# Point mutations in a nanobody directed at the glycine cleavage system H protein

The target is a bacterial glycine cleavage system H protein, the small lipoyl carrier that shuttles intermediates between the enzymes that break down glycine.

Target sequence: MASDNVRTDRRYTKDHEWAKQENDLVVIGITAFAVEQLGDITLVNLDVKPGDTITAGTAFGTIESVKTLSDLFAPVSGKIQRVNADLESRPELVNDDCYGKAWMIEVVPSDQGELGTLMDPDAYVELLKTAAH

The site centres on target residues T62 to F73, where two strands are joined by the loop S65–K67. It also takes in D15, E17, several residues between L43 and K49, and helical positions that include E88 and P91.

Starting nanobody sequence: QVQLVESGGGVVQPGRSLRLSCAASGFNPSIKYMGWYRQAPGKQRELVARIKLSDGSTNYADSVKGRFTISRDNSKNTMYLQMNSLKPEDTAVYYCAAIERTTHRMYEIHWGQGTQVTVSS

The two are predicted to dock like this:
Amino acid sequence: MASDNVRTDRRYTKDHEWAKQENDLVVIGITAFAVEQLGDITLVNLDVKPGDTITAGTAFGTIESVKTLSDLFAPVSGKIQRVNADLESRPELVNDDCYGKAWMIEVVPSDQGELGTLMDPDAYVELLKTAAH
Amino acid sequence: QVQLVESGGGVVQPGRSLRLSCAASGFNPSIKYMGWYRQAPGKQRELVARIKLSDGSTNYADSVKGRFTISRDNSKNTMYLQMNSLKPEDTAVYYCAAIERTTHRMYEIHWGQGTQVTVSS
């Protein structure tokens, strides 16, 4: 079950995004659970570019499989530093390595306290147990 | 339940135009996007054009920008794809899609049957 595949070095949203602090940046992607819910990824559309401002809880893009589309919500507010350009041409990277190679955006956070409000790994594991019921 | 019927496909010479139509029935307020996708033999299905129903904003694949135009006739629940300056690489089955919100972040994609477009000299 993808509920067993949760990394301990990052924080999570109820919408199955992860946020990992790396120095002054927050790196963002989606969890293995989200990938399992979607299936084989056919399209990743990131609606942001470097220099854009995003607000926590708002969509920064969409991700698709053949039958399903999902919004991608920002875990934290800030300014976009980088967008992973590989995902446009190789959306299957999300299935292959959602926690690593398929990172989606890098953000310079505007509110350092927002990251601390996200679920830690243990809280996210508990969320997944109730979603499995 | 939304049902989608494409029409307007055919065989044309390079440089010519076609207009695809997608008639929608069973439309509901949870449908937030409509779009055209295409699939060439041996390739993955790809987005061609998508329109957000709330504000009319559009998104096009780079390979069709400036040549294709997505539009809607709200009074008839019909979506169109105007395809100008057609190239052999546009040859594909074209699918109409309606994208229905099912939760706050998740959508279900409803597909039509597809219509063949063949661009050959």

Residues are numbered sequentially along each chain, without an antibody numbering scheme. Each variant adds one mutation to the best design so far, the incumbent, and is compared with it. All structures and outcomes here are computed predictions, and none comes from an experiment.

## 1. Y107R

Y107R, in the binder's CDR3, gives a far poorer predicted binder than the starting design. The original tyrosine pairs its backbone with that of target L69, rests against the same leucine and hydrogen-bonds to target D71. Arginine could in principle pair with that aspartate, but the variant cannot be placed reliably on the target. A complementary charge apparently does not substitute for the tyrosine.

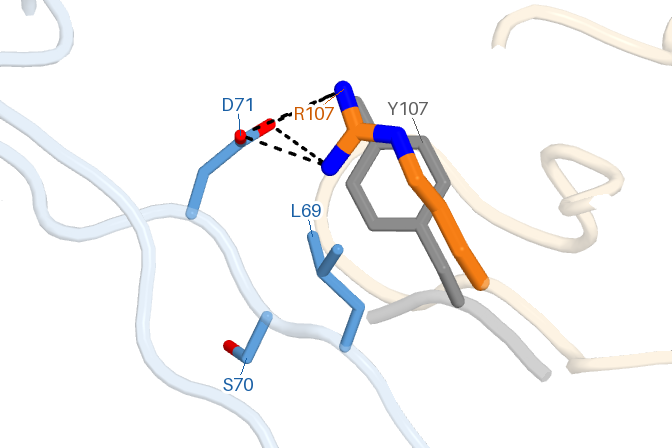
Y107R beside target L69, S70 and D71, with the old side chain in gray, the new one in orange and target residues in blue. Dashes in these pictures mark polar contacts in a single prediction; the text follows the consensus of the predictions, so the two can differ.

## 2. H104M

H104M, also in CDR3, is expected to hurt greatly. The histidine lies against target D15 and hydrogen-bonds to it, whereas methionine only grazes target D71. A new backbone hydrogen bond from binder Y107 to target T68 does not compensate. The likely cost is the loss of a polar partner for D15, since a methionine side chain has no hydrogen-bond donor.

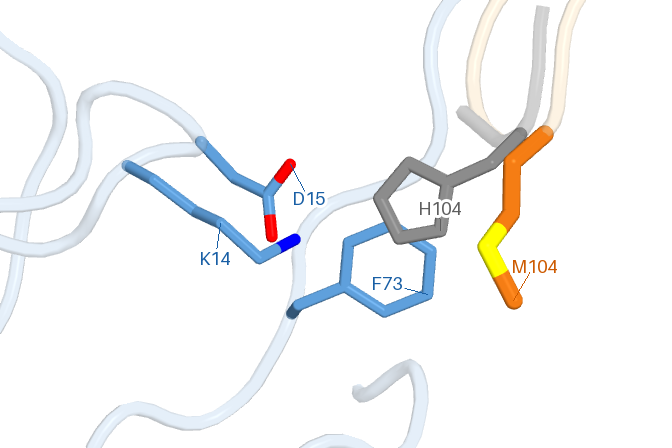
H104M with target K14, D15 and F73.

## 3. Y107D

Y107D is far inferior by the score. No dependable binding orientation emerges, so the fate of individual contacts is unknown. Aspartate removes the ring that covers target L69 and would bring a negative charge close to target D71, and either change could contribute.

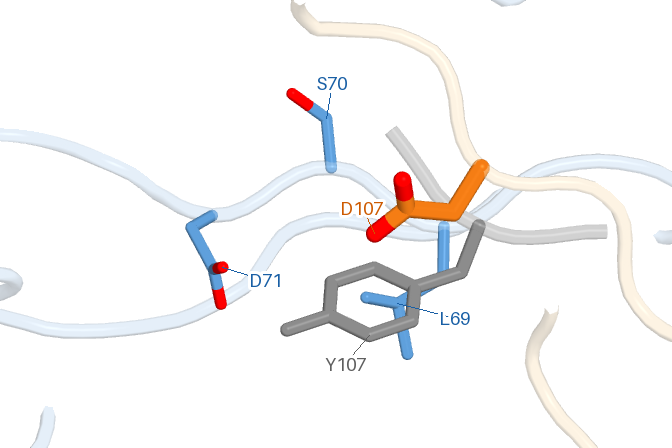
Y107D next to target L69, S70 and D71.

## 4. Y107M

With Y107M, the nanobody is a poorer predicted binder. Methionine preserves both the backbone pairing and the packing with target L69, but gives up the hydrogen bond to target D71. That aspartate instead forms a salt bridge with binder R101. A flexible nonpolar side chain thus seems to reproduce only part of what tyrosine does.

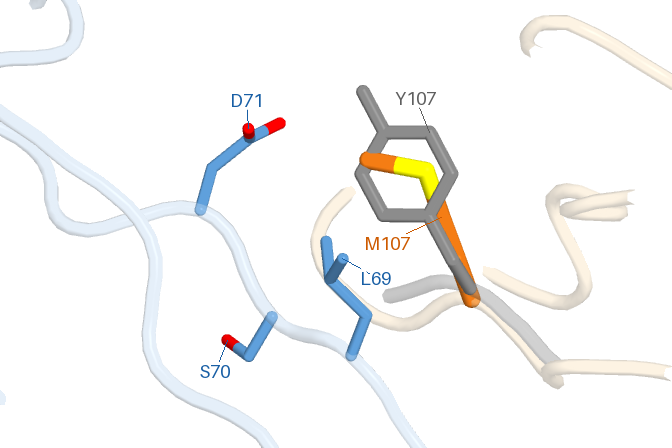
Y107M with target L69, S70 and D71.

## 5. Y107I

Y107I is expected to hurt severely. The tyrosine's contacts with target L69 and D71 give way to a complex too uncertain to interpret. Isoleucine is nonpolar like methionine, but it is shorter and branches next to the backbone. Its larger penalty suggests that shape and reach matter here as well as hydrophobicity.

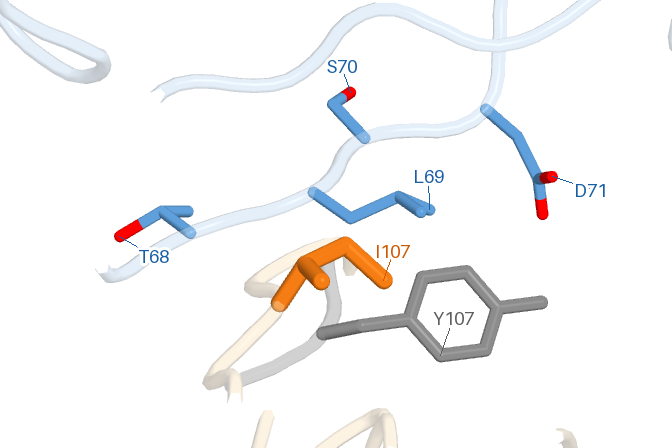
Y107I, laid onto the earlier design's pose, with target T68, L69, S70 and D71.

## 6. Y107W

By the score, Y107W is far inferior to the incumbent, which is still the starting design. Like tyrosine, tryptophan offers a ring for target L69 and a donor for target D71, yet no reliable complex is predicted. Its greater bulk and differently placed donor may fit this surface poorly.

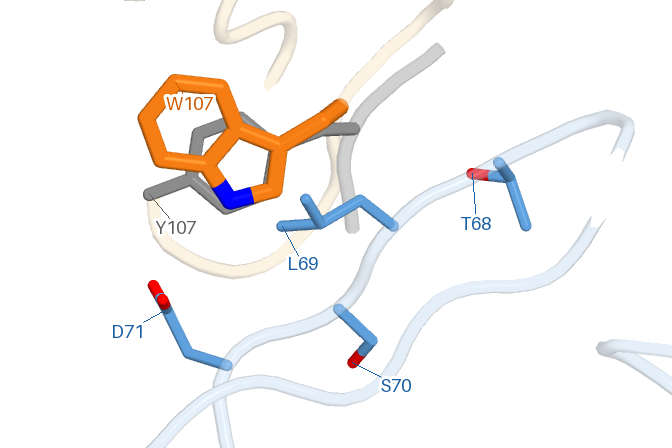
Y107W alongside target T68, L69, S70 and D71.

## 7. I109Q

I109Q, near the end of CDR3, yields a poorer predicted binder. Isoleucine sits against target K67, T68 and L69, and its backbone hydrogen-bonds to that of K67. Glutamine trades these contacts for a hydrogen bond to target E64, and binder W111 loses its bond to the backbone of target V66.

New contacts appear elsewhere: binder N59 hydrogen-bonds to target N45, binder R101 forms a salt bridge with target D71, and binder M106 meets target T68. They seem insufficient to offset the lost hold on the target loop.

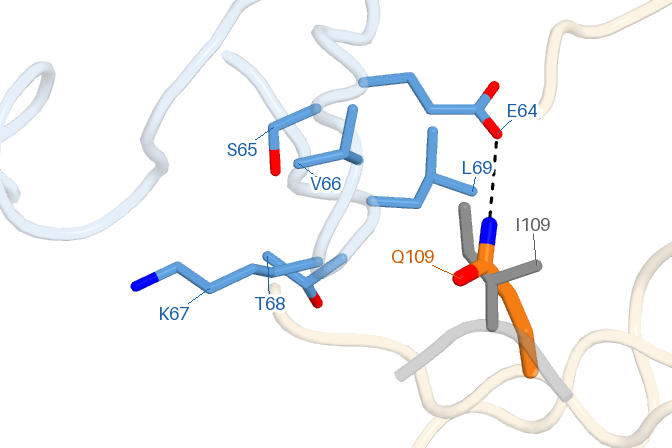
I109Q with the target segment from E64 to L69.

## 8. R105L

The CDR3 mutation R105L is expected to hurt a great deal. Arginine forms a salt bridge with target D15, hydrogen-bonds to its backbone and lies against both D15 and target F73. Its own backbone pairs with that of target D71. With leucine, the nanobody has no well-defined placement, plausibly because a short nonpolar side chain cannot serve this acidic patch.

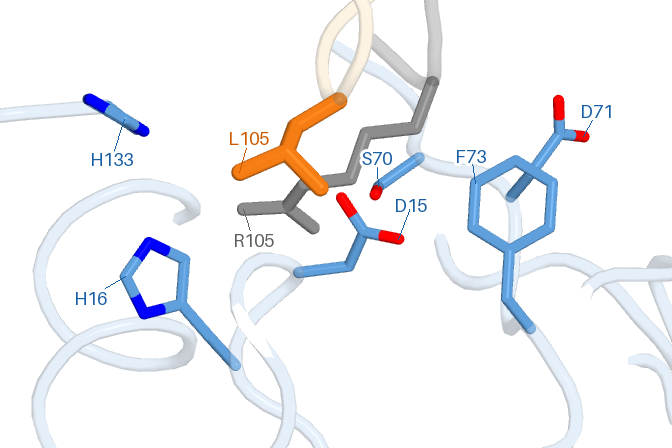
R105L among target D15, H16, S70, D71, F73 and H133.

## 9. Y107N

Y107N makes a much poorer predicted binder, and its position on the target is unresolved. Asparagine can donate a hydrogen bond, as tyrosine does to target D71, but it is much shorter and has little nonpolar surface to offer target L69. Polarity alone appears inadequate at this position.

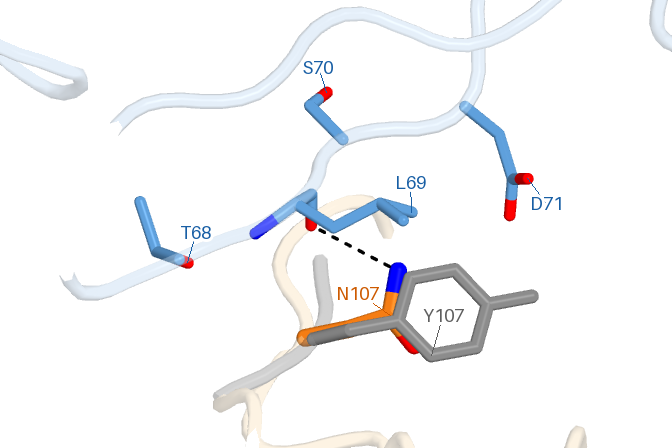
Y107N near target T68, L69, S70 and D71.

## 10. S54G

S54G, in CDR2, is about level by the score, and the starting design remains the incumbent. Neither serine nor glycine makes a persistent contact with the target, which is consistent with a side chain that contributes little to the interface.

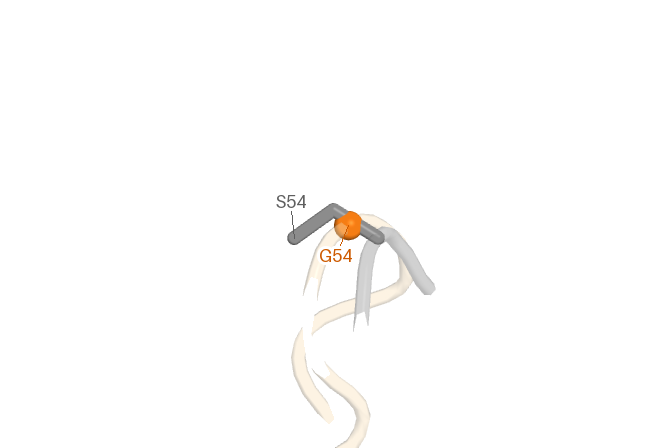
S54G, with no target residue close enough to be drawn.

## 11. I109V

I109V is far inferior by the score. Although valine is only one carbon smaller, it keeps no lasting contact with the target. The packing on target K67, T68 and L69 disappears, along with the backbone bond to K67 and the bond from binder W111 to target V66.

Binder R50 and N59 gain hydrogen bonds to target T62 and N45, respectively, and binder M106 gains contact with target T68, without rescuing the variant. Together with I109Q, this suggests that the loop needs both the size and the nonpolar character of isoleucine.

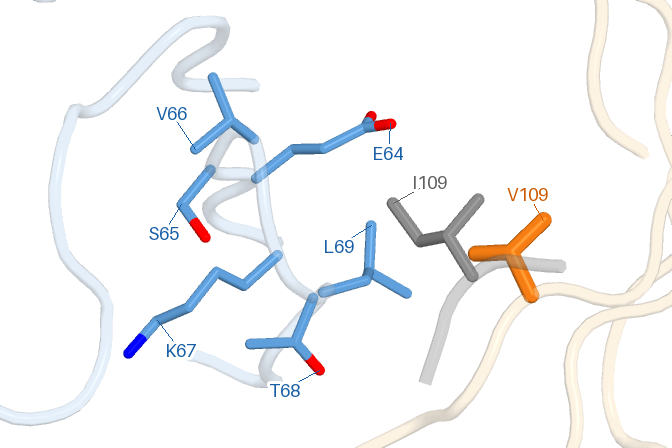
I109V with target residues E64 through L69.

## 12. R105K

R105K gives a better predicted binder and becomes the incumbent. Lysine keeps the hydrogen bond to the backbone of target D15, the packing on target D15 and F73, and the backbone pairing with target D71. The salt bridge moves from D15 to target E17, and the residue now also rests against D71.

In contrast to leucine, lysine retains a positive charge on a long side chain. Its advantage over arginine may come from a more compact charged tip that fits better among these acidic residues.

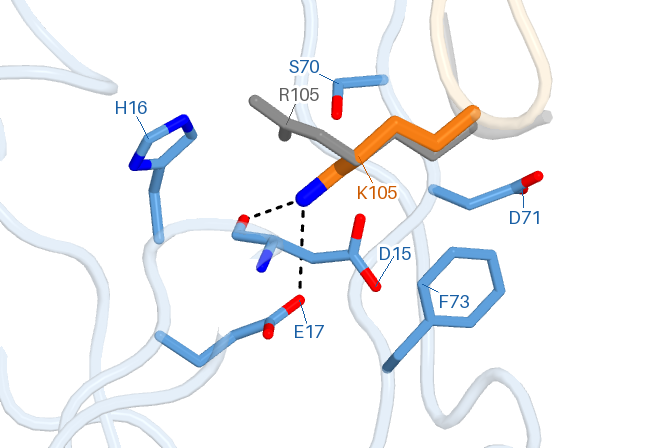
R105K among target D15, H16, E17, S70, D71 and F73.

## 13. I99V

I99V, near the start of CDR3, is expected to make little difference and is not carried forward. Isoleucine packs against target L69, while the shorter valine hardly reaches it. The contact that isoleucine makes here therefore seems to be worth little, unlike at binder position 109, where the same shortening is costly.

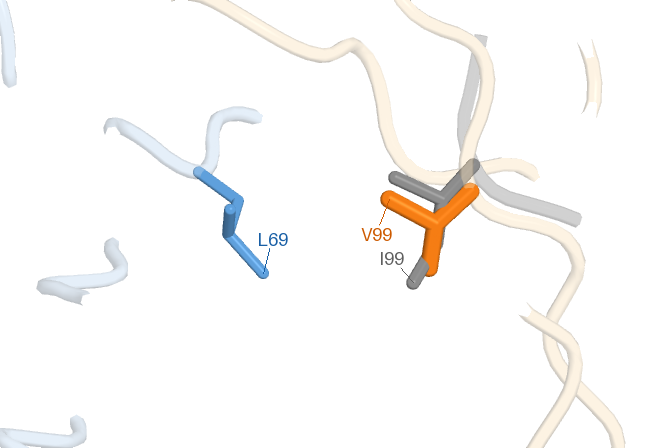
I99V beside target L69.

## 14. I99M

I99M is superior by the score, making R105K+I99M the incumbent. Methionine lies against target L69 as isoleucine does, and binder I109 gains contact with target E64. The longer, unbranched side chain may settle more comfortably on the leucine and let its neighbours adjust, although such similar contacts do not fully explain the gain.

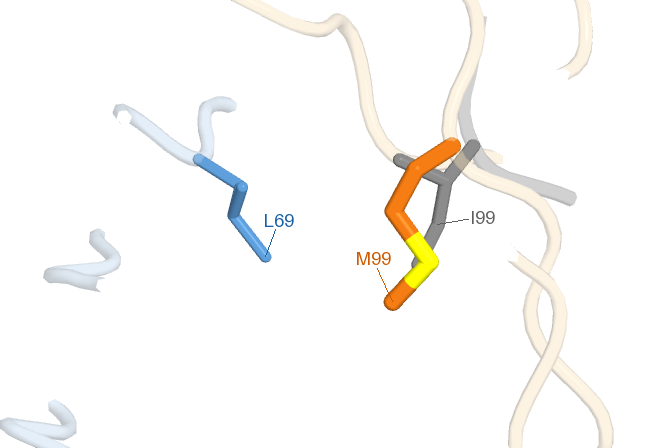
I99M beside target L69.

## 15. E108Y

E108Y, in CDR3, is expected to hurt and is not retained. Both glutamate and tyrosine only brush target K67. Elsewhere, binder L47 gains contact with target L43, while binder I109 loses its contact with target E64. That loss, or the removal of a negative charge near K67, could be responsible, but the local contacts give no clear answer.

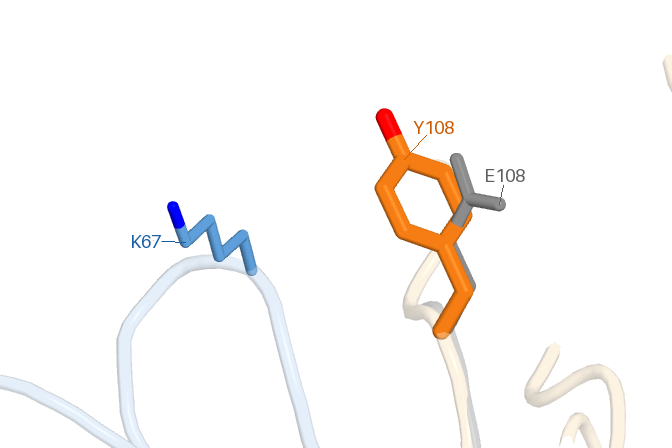
E108Y with target K67.

## 16. Y33K

Y33K, in CDR1, is expected to help, and the incumbent becomes R105K+I99M+Y33K. Tyrosine makes only glancing contact with target D71, whereas lysine forms a salt bridge with it. The gain probably comes from giving a charged partner to an aspartate that binder K105 and Y107 already adjoin.

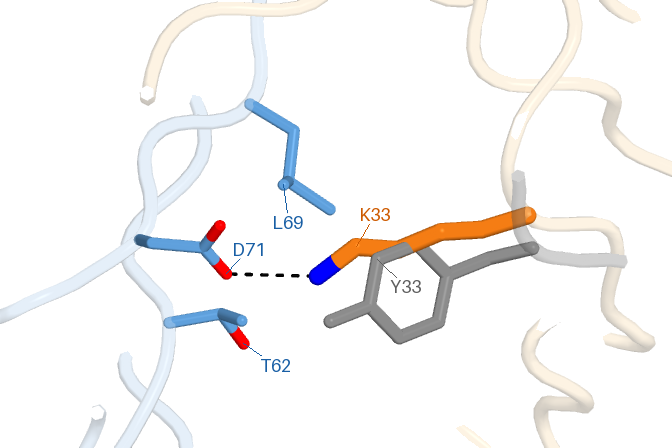
Y33K with target T62, L69 and D71.

## 17. Y107W

Y107W, now added to R105K+I99M+Y33K, gives a far poorer predicted binder and is discarded. In this background, tryptophan keeps the backbone pairing and packing with target L69 and a hydrogen bond to target D71. The losses lie elsewhere: the salt bridge from binder K33 to D71, and the hydrogen bonds from binder R50 to target T62 and from binder N59 to target D47. The larger ring appears to preserve its own contacts at the expense of the surrounding fit.

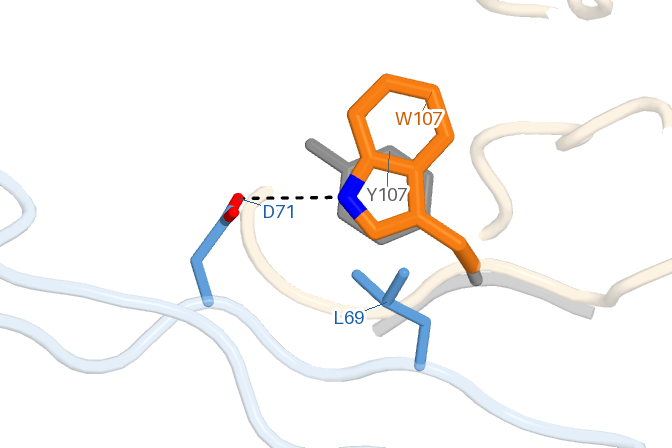
Y107W with target L69 and D71.

## The resulting design

The best design overall is R105K+I99M+Y33K. It is far superior to the starting nanobody by the score, and its interface is predicted with confidence.

Final nanobody sequence: QVQLVESGGGVVQPGRSLRLSCAASGFNPSIKKMGWYRQAPGKQRELVARIKLSDGSTNYADSVKGRFTISRDNSKNTMYLQMNSLKPEDTAVYYCAAMERTTHKMYEIHWGQGTQVTVSS

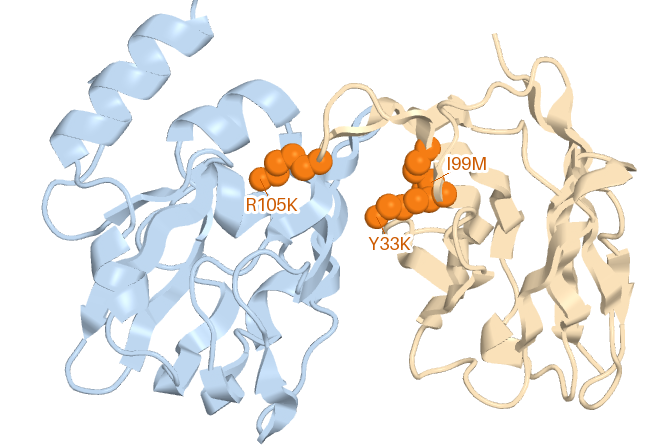
The whole final complex, with the target in pale blue, the binder in pale orange and the side chains that differ from the start as orange spheres.

## What the target favors in a binder

The predictions favor a CDR3 that runs along the target's K67–D71 segment, with the backbones of binder positions 105, 107 and 109 paired to target D71, L69 and K67, respectively. Position 107 favors tyrosine over every replacement tried, apparently because it covers L69 and bonds to D71 without disturbing its neighbours. Position 109 favors isoleucine over both valine and glutamine. At binder position 99, which also faces target L69, methionine is preferred to the branched alternatives.

Around this core, the target's acidic residues favor hydrogen-bond donors and positive charges: binder H104 for target D15, binder K105 for target E17 and binder K33 for target D71. In the modelled complex, binder Y37 and R50 also engage target E64, binder N59 bonds to target D47, and binder W111 bonds to the backbone of target V66, although no variant tests these binder positions directly.

The predictions disfavor replacing Y107, making position 109 shorter or polar, putting nonpolar side chains such as methionine at 104 or leucine at 105, and exchanging E108 for tyrosine. Glycine at 54 and valine at 99 are tolerated without benefit. Overall, they favor keeping the CDR3 pairing intact and refining the packing and charge around it, since new contacts elsewhere do not make up for losses at its core.